Changes to a nanobody against a mycobacterial STAS domain protein

The target, a STAS domain-containing protein from Mycobacteriaceae: MTTPLTVQTRREEDTVVLEAVGEIDASNVSRFAEALDTATSQATDKLVVDLSAVEYLDSAAINVLVPHAESLHIVANPLLLRAFQVSGLAALARIDEAARDGNH

The starting binder, a 120-residue nanobody: EVQLVESGGGLVQAGGSLRLSCAASGFISSFNSMTWYRQAPGKEREWVAAIYSNGPIYYADSVKGRFTISRDNSKNTVYLQMNSLKPEDTAVYYCNVFKMKNVYDPYDYWGQGTQVTVSS

Backbone model:
Amino acid sequence: MTTPLTVQTRREEDTVVLEAVGEIDASNVSRFAEALDTATSQATDKLVVDLSAVEYLDSAAINVLVPHAESLHIVANPLLLRAFQVSGLAALARIDEAARDGNH
Amino acid sequence: EVQLVESGGGLVQAGGSLRLSCAASGFISSFNSMTWYRQAPGKEREWVAAIYSNGPIYYADSVKGRFTISRDNSKNTVYLQMNSLKPEDTAVYYCNVFKMKNVYDPYDYWGQGTQVTVSS
């Protein structure tokens, strides 16, 4: 019933990173929202939200991200960028396009 | 095609108030968000306030406590009540509406803007 989504939080030095893999839609967005709320409370400055491996999201996912936007640094799969621009999220959050394979 | 027309801008002294309106030709109840942006001379456009279809309302820190966004679905109109205006609020104010079913099909519409000038 639920669309596949993996969400985990990790710490890289002094940075908290929330990583999502898969698709975010109405069937799983509450789990993403809970993870996001928890991760933002753990970050001392900005939370890194790694969406480089997210291939789909709908408006419910946008609604969850917007309340946190000014505290987020989003690493976005390129396919997400237009939706983030049009929704106004890009005006509020730092958004970087994901590196091709995560290497330098 | 949705058309948006802003009104209510003008010249006002610092400490004064203005109410901006954004009238839409379509049904505003069908949009995921309605947002006010502003752009001052020589600056990038900045997000000011938004109201999302699920209810949340958000403000930029620079306007929080002074500005209030609202909407009236029966009149297809979004409002921005601006109180305690400051010279740094001087800008062209734009209305934006956003709709998306999913990440592959986002779209928005913009108004032409209305000038707000705050004199000291």

The site was a largely hydrophobic helical surface and a neighbouring loop. The nanobody's CDR3 lay along target residues Glu55 to Asp58 and reached Ile62 and the helix running through Leu79, Ala83 and Val86. CDR2 met the target's Asn63, Val66 and Ser87, while framework Trp47 rested on its Ala91 and Leu92. Numbering is sequential along each chain and follows no antibody scheme.

All the structures and outcomes described here were computed, and none has been checked by experiment. Each variant was made from the current lead, initially the starting nanobody, and compared with it.

Variant 1. Threonine went in place of CDR3 Phe98, which lay against the target's Val86 and Ser87, and asparagine in place of Lys101, which grazed its Asp58 and Ser59. Predicted binding was reduced, and the pair was dropped. Thr98 reached only Val86, while Asn101 remained peripheral. The smaller side chain at 98 probably covered the helix less well, though the two changes were not separated.

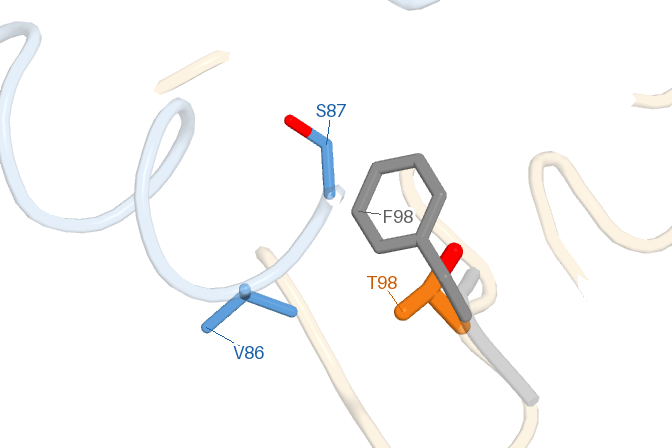
Threonine in place of Phe98 beside target Val86 and Ser87, with the old side chain gray, the new one orange and target residues blue. Each close-up shows one of several predicted models, with close polar atoms joined by dashes; a bond that most other predictions lack is treated as absent in the text.

Variant 2. This had alanine in place of CDR1 Ser33, in faint contact with the target's Ser87, and glutamine in place of CDR2 Asn54, which rested on its Asn63. Predicted affinity hardly moved, so the starting design stayed. Both new residues kept the same partners, although the binder's Met100 lost touch with target Ala83. These conservative changes seemed to ask little of the site.

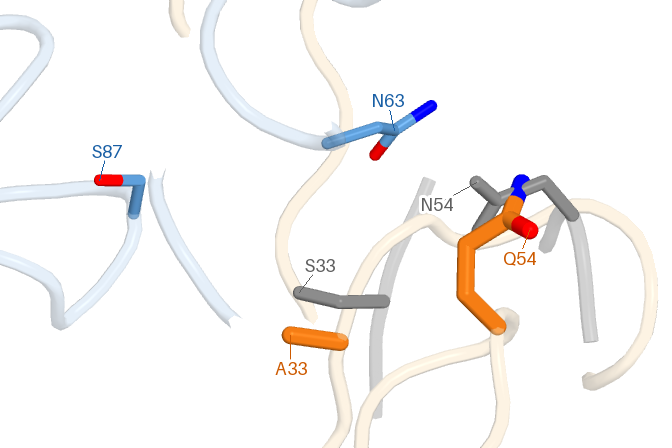
Glutamine in place of Asn54 and alanine in place of Ser33, with target Asn63 and Ser87.

Variant 3. Tryptophan was put in place of CDR3 Val103, which made a main-chain hydrogen bond with the target's Leu57 and nestled among Leu57, Leu79, Leu80 and Ala83. The predicted loss was large, and valine stayed. The variant could not be placed reliably on the target. An indole was probably too bulky for a hydrophobic recess that accommodated valine.

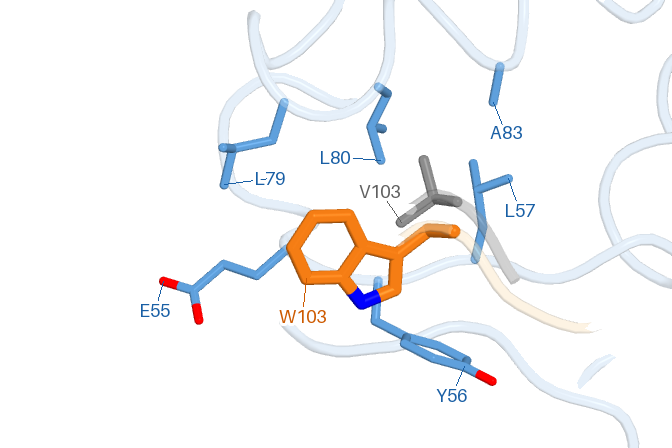
Tryptophan in place of Val103, among target residues including Leu57, Leu79, Leu80 and Ala83.

Variant 4. Phenylalanine went in place of CDR3 Pro106, which sat against the target's Arg82, Ala83 and Val86. Predicted affinity rose sharply, and this became the current lead. Phe106 met the same residues, presumably burying more of the helix under its broad ring. Removing proline may also have let the loop resettle: the binder's Met100 gained contact with target Leu57, while its Tyr104 left target Leu79.

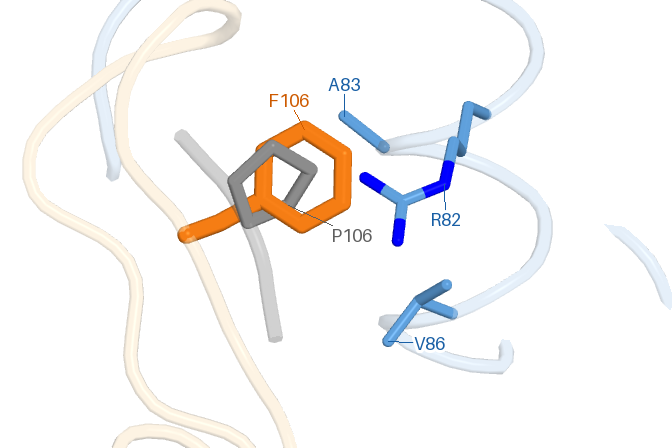
Phenylalanine in place of Pro106, with target Arg82, Ala83 and Val86.

Variant 5. The changes were threonine in place of CDR2 Ser53, which brushed the target's Asn63, and leucine in place of CDR3 Asp108, which lay against its Val86. They brought a predicted loss and were discarded. Thr53 had no persistent partner, and Leu108 still met Val86. Leucine might seem the better neighbour for valine, and the contacts did not establish which change was responsible.

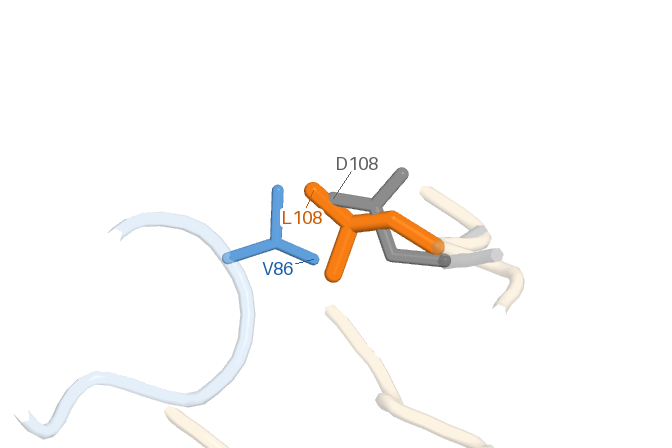
Leucine in place of Asp108, beside target Val86.

Variant 6. Alanine in place of Ser33, at the fringe near target Ser87, was paired with histidine in place of CDR2 Tyr58. In the current lead, that tyrosine hydrogen-bonded to the target's Val66 backbone and touched Val66, Glu70 and Leu92. Predicted binding improved, and both changes were carried forward. His58 gave up packing against Val66 but kept the backbone bond and added a hydrogen bond to Glu70, while Ala33 stayed marginal. A compact polar ring may have suited this acidic edge, but neither change was tested alone.

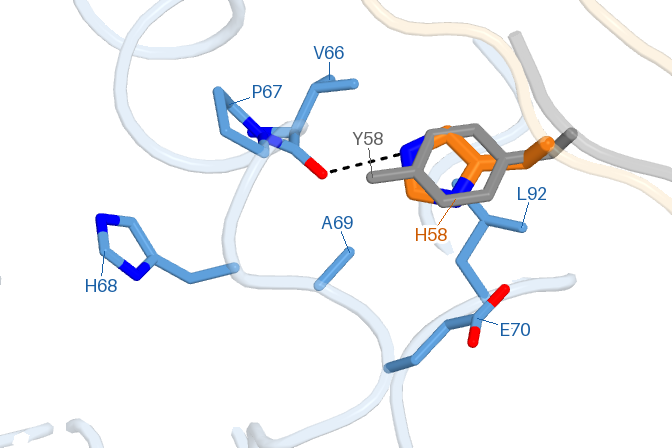
Histidine in place of Tyr58, with target residues including Val66, Glu70 and Leu92.

Variant 7. Leucine was tried in place of CDR2 Tyr52, which leaned on the target's Val66 and hydrogen-bonded to its Ser87 backbone. Predicted affinity fell steeply, and tyrosine was retained. No dependable binding pose emerged. Leucine offers neither a flat ring nor a hydroxyl, so hydrophobicity alone was apparently insufficient here.

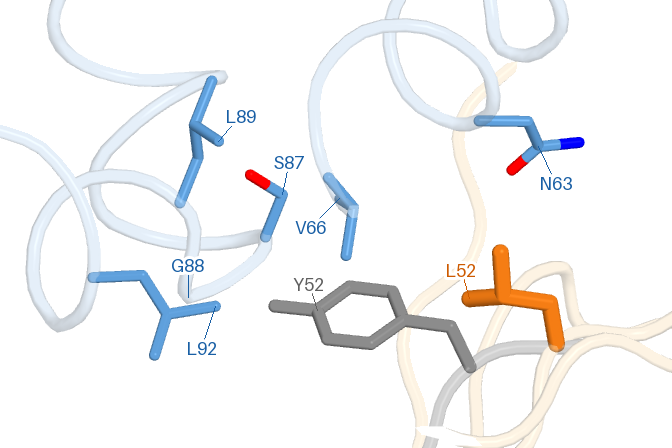
Leucine in place of Tyr52, with target residues including Val66, Ser87 and Leu92.

Variant 8. Methionine went in place of His58, which hydrogen-bonded to the target's Val66 backbone and Glu70 and lay against Glu70 and Leu92. Predicted binding was essentially unchanged, and histidine stayed. Met58 made neither bond but touched all three residues. Elsewhere, binder Asp61 came near the like-charged target Glu70, and binder Met100 lost target Ala83. Nonpolar packing seemingly could stand in for hydrogen bonding at 58.

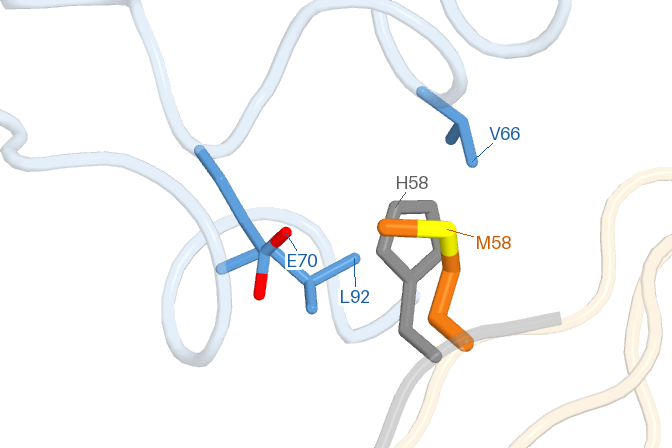
Methionine in place of His58, with target Val66, Glu70 and Leu92.

Variant 9. This had valine in place of Tyr52, the residue spanning the target's Val66 and Ser87 backbone. A large predicted loss followed, and the change was rejected. The modelled complex had no trustworthy arrangement. Short, branched valine probably could not cross that gap, and its side chain cannot form hydrogen bonds.

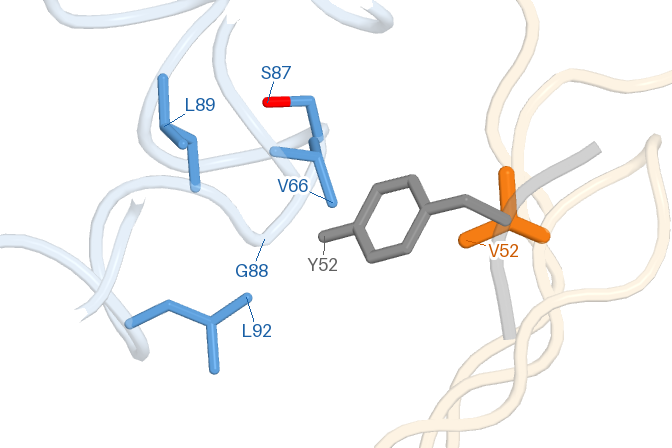
Valine in place of Tyr52, with target residues including Val66 and Ser87.

Variant 10. Arginine in place of Tyr52, the partner of target Val66 and Ser87, came with glutamine in place of CDR3 Asn102, which touched target Tyr56 and Asp58. Predicted binding was greatly reduced, and neither change was kept. The nanobody's position on the target was uncertain. A flexible, charged side chain is plausibly a poor substitute for a ring against Val66, although Gln102 may have contributed.

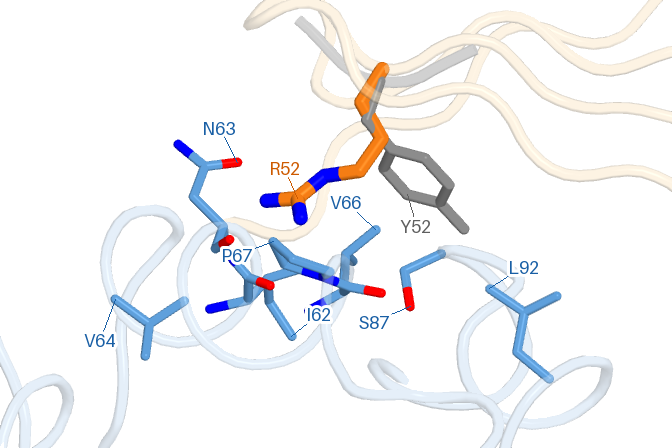
Arginine in place of Tyr52, superimposed on the earlier design's pose, with target residues including Asn63, Val66 and Ser87.

Variant 11. Valine was placed where CDR2 Pro56 had rested on the target's Val66 and Pro67. There was a predicted gain, making this the current lead. Val56 kept both partners, while binder Ser53 gained a hydrogen bond to target Asn63 and binder His58 lost its bond to target Glu70. Valine may have preserved the nonpolar contact while freeing the CDR2 backbone to sit more comfortably.

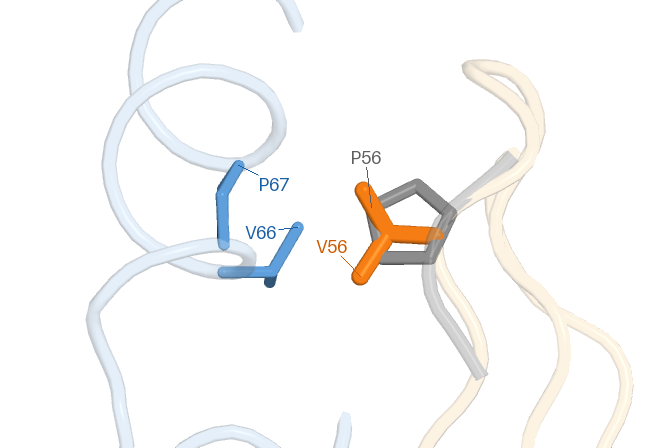
Valine in place of Pro56, with target Val66 and Pro67.

Variant 12. Arginine went in place of CDR3 Met100, which lay among the target's Leu57, Asp58, Ser59 and Ile62. Predicted affinity dropped a long way, so methionine remained. No convincing pose was found. Despite the nearby Asp58, bringing a charge against Leu57 and Ile62 probably cost more than any ion pair could repay.

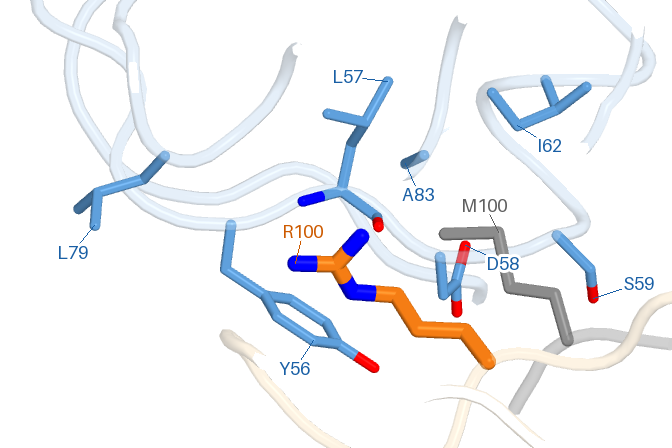
Arginine in place of Met100, with target residues including Leu57, Asp58, Ser59 and Ile62.

Variant 13. Histidine was put in place of Tyr52, with its contact to target Val66 and its bond to the Ser87 backbone. The result was a predicted loss, and the current lead stood. His52 kept Val66 but lacked the bond, and the binder's Ser53 and Asn54 lost interactions with target Asn63. The loss was milder than with leucine or valine, suggesting that a smaller aromatic ring did part of tyrosine's job.

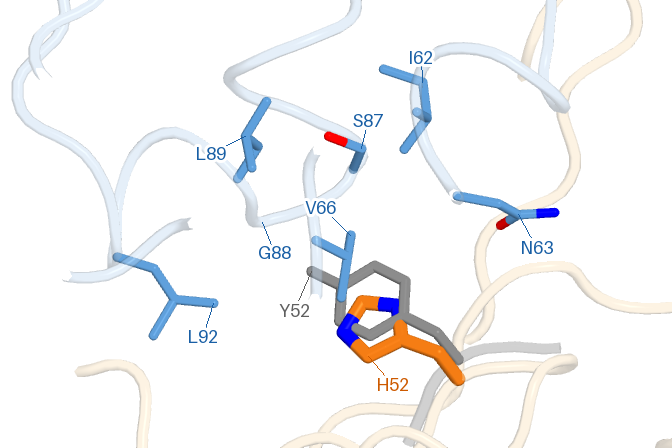
Histidine in place of Tyr52, with target residues including Asn63, Val66 and Ser87.

Variant 14. This had aspartate in place of Met100, the neighbour of target Leu57, Asp58, Ser59 and Ile62. Predicted binding was much reduced, and the change was set aside. Asp100 hydrogen-bonded to Ser59 but abandoned the other residues. Binder Asp105 gained a salt bridge with target Arg82, yet Asn102 lost its contacts and Val103 its main-chain bond to target Leu57. With both charges now disfavoured, the likely need at 100 was nonpolar packing that steadied CDR3.

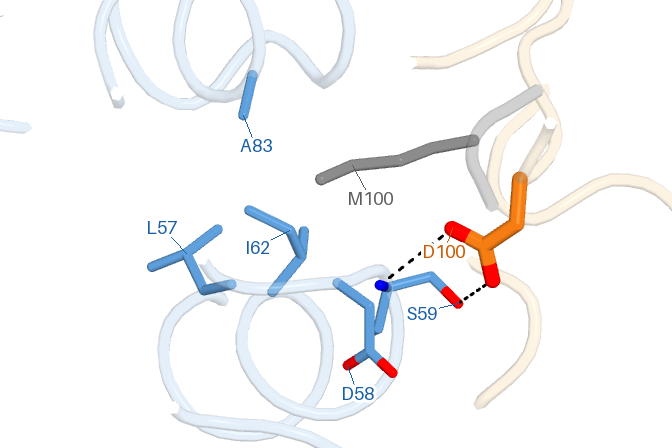
Aspartate in place of Met100, with target residues including Leu57, Asp58, Ser59 and Ile62.

Variant 15. Aspartate went in place of CDR3 Tyr107, which had no lasting contact with the target. Predicted affinity stayed about level, and the change was not adopted. Asp107 only skimmed target Val86. The position probably faced mostly away from the interface, which would explain its tolerance of such different chemistry.

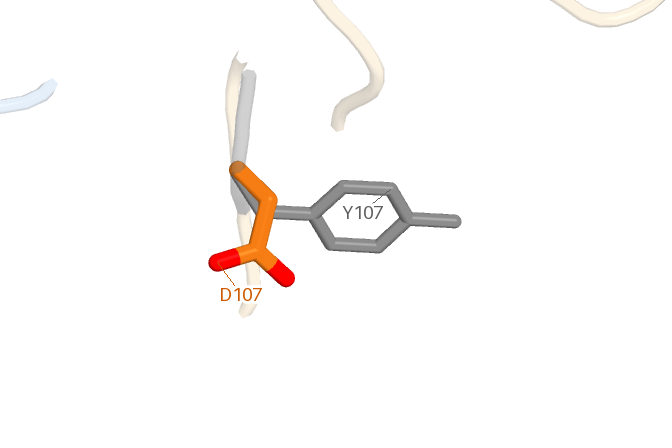
Aspartate in place of Tyr107, with no target residue near enough to be drawn.

Variant 16. Glycine was tried in place of Phe98, which covered the target's Val86 and Ser87. It gave a large predicted loss and was discarded. Gly98 scarcely reached Val86. The binder's Tyr52 moved its hydrogen bond from the target's Ser87 backbone to that of Gly88, and Ser53 and Asn54 lost their bonds to target Asn63. Removing the ring probably left a hollow that let CDR2 shift, consistent with the smaller loss in the variant carrying threonine here.

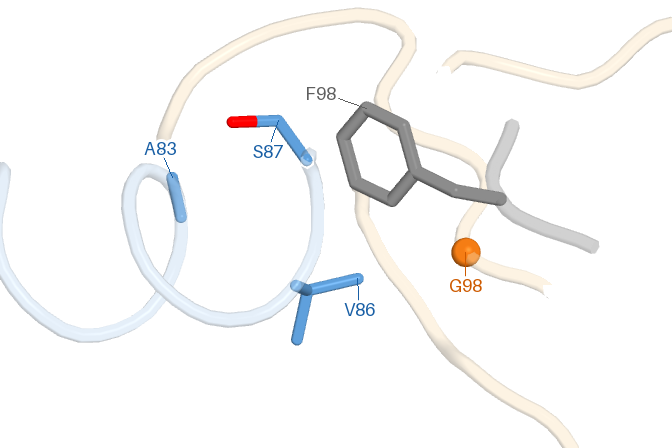
Glycine in place of Phe98, with target Ala83, Val86 and Ser87.

Variant 17. Phenylalanine went in place of CDR3 Tyr104, which hydrogen-bonded to the target's Glu55 backbone and lay against its Tyr56. Predicted binding was much the same, and tyrosine stayed. Phe104 lost the bond, kept Tyr56 and picked up target Leu79. The hydroxyl appeared dispensable, perhaps because the added packing made up for it.

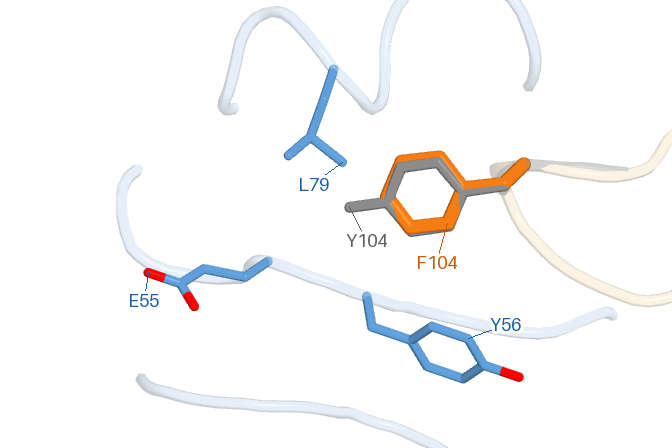
Phenylalanine in place of Tyr104, with target Glu55, Tyr56 and Leu79.

Variant 18. Serine was put in place of Tyr52, which bridged target Val66 and the Ser87 backbone. Predicted affinity fell heavily, leaving the current lead as it was. Ser52 made no sustained contact, and the binder's Asn54, His58 and Met100 lost packing with target Asn63, Glu70 and Ser59, respectively. A hydroxyl was apparently of little use without the ring to carry it to the target.

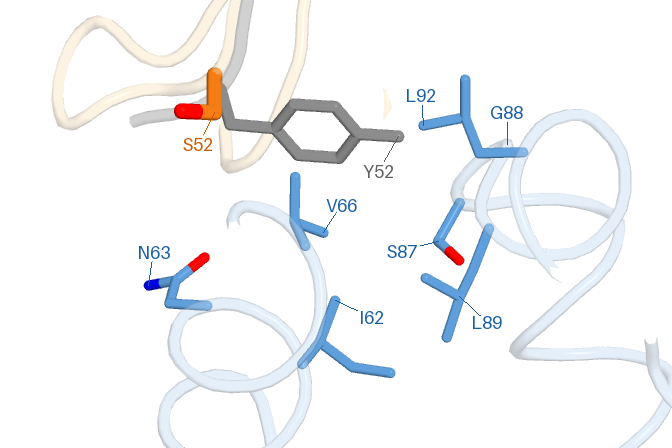
Serine in place of Tyr52, with target residues including Asn63, Val66 and Ser87.

Variant 19. This had aspartate in place of Asn102, which rested on the target's Tyr56 and Asp58. There was no clear predicted gain or loss, and asparagine was kept. Asp102 held both contacts and hydrogen-bonded to Tyr56. The binder's Lys101 also gained a main-chain bond with target Ser59, and Val103 packed against target Leu57. These additions may have been offset by placing a negative charge beside Asp58.

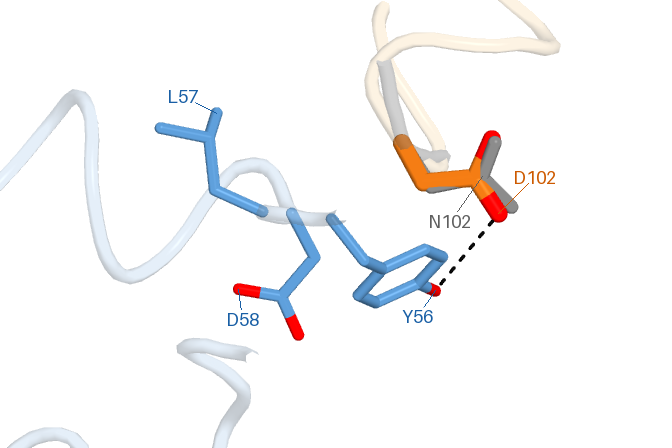
Aspartate in place of Asn102, with target Tyr56, Leu57 and Asp58.

The best design overall was variant 11, with alanine in place of Ser33, valine in place of Pro56, histidine in place of Tyr58 and phenylalanine in place of Pro106. Its predicted binding was greatly improved over the start, and its interface was modelled with confidence.

Its sequence: EVQLVESGGGLVQAGGSLRLSCAASGFISSFNAMTWYRQAPGKEREWVAAIYSNGVIHYADSVKGRFTISRDNSKNTVYLQMNSLKPEDTAVYYCNVFKMKNVYDFYDYWGQGTQVTVSS

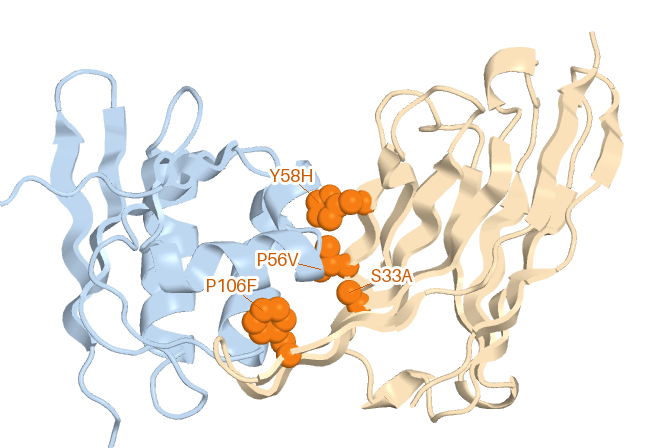
The final complex, with the target pale blue, the binder pale orange and the side chains that differ from the start as orange spheres.

For this target, the predictions favoured close nonpolar packing supported by hydrogen bonds to its backbone. In CDR3, that meant aromatic rings at 98 and 106 over the target's Val86 helix, an uncharged hydrophobic side chain such as methionine at 100 against Leu57 and Ile62, and a compact one such as valine at 103 by Leu79 and Leu80. In CDR2, they favoured tyrosine at 52, reaching from target Val66 to the Ser87 backbone, and valine over proline at 56. There was more latitude at binder position 58 (histidine or methionine), 102 (asparagine or aspartate), 104 (tyrosine or phenylalanine) and the peripheral 107.

The predictions argued against shrinking Phe98, replacing Tyr52 with any residue tried, putting either charge at 100, or crowding 103 with tryptophan. They also gave little reason to pursue new hydrogen bonds or salt bridges at the expense of hydrophobic packing.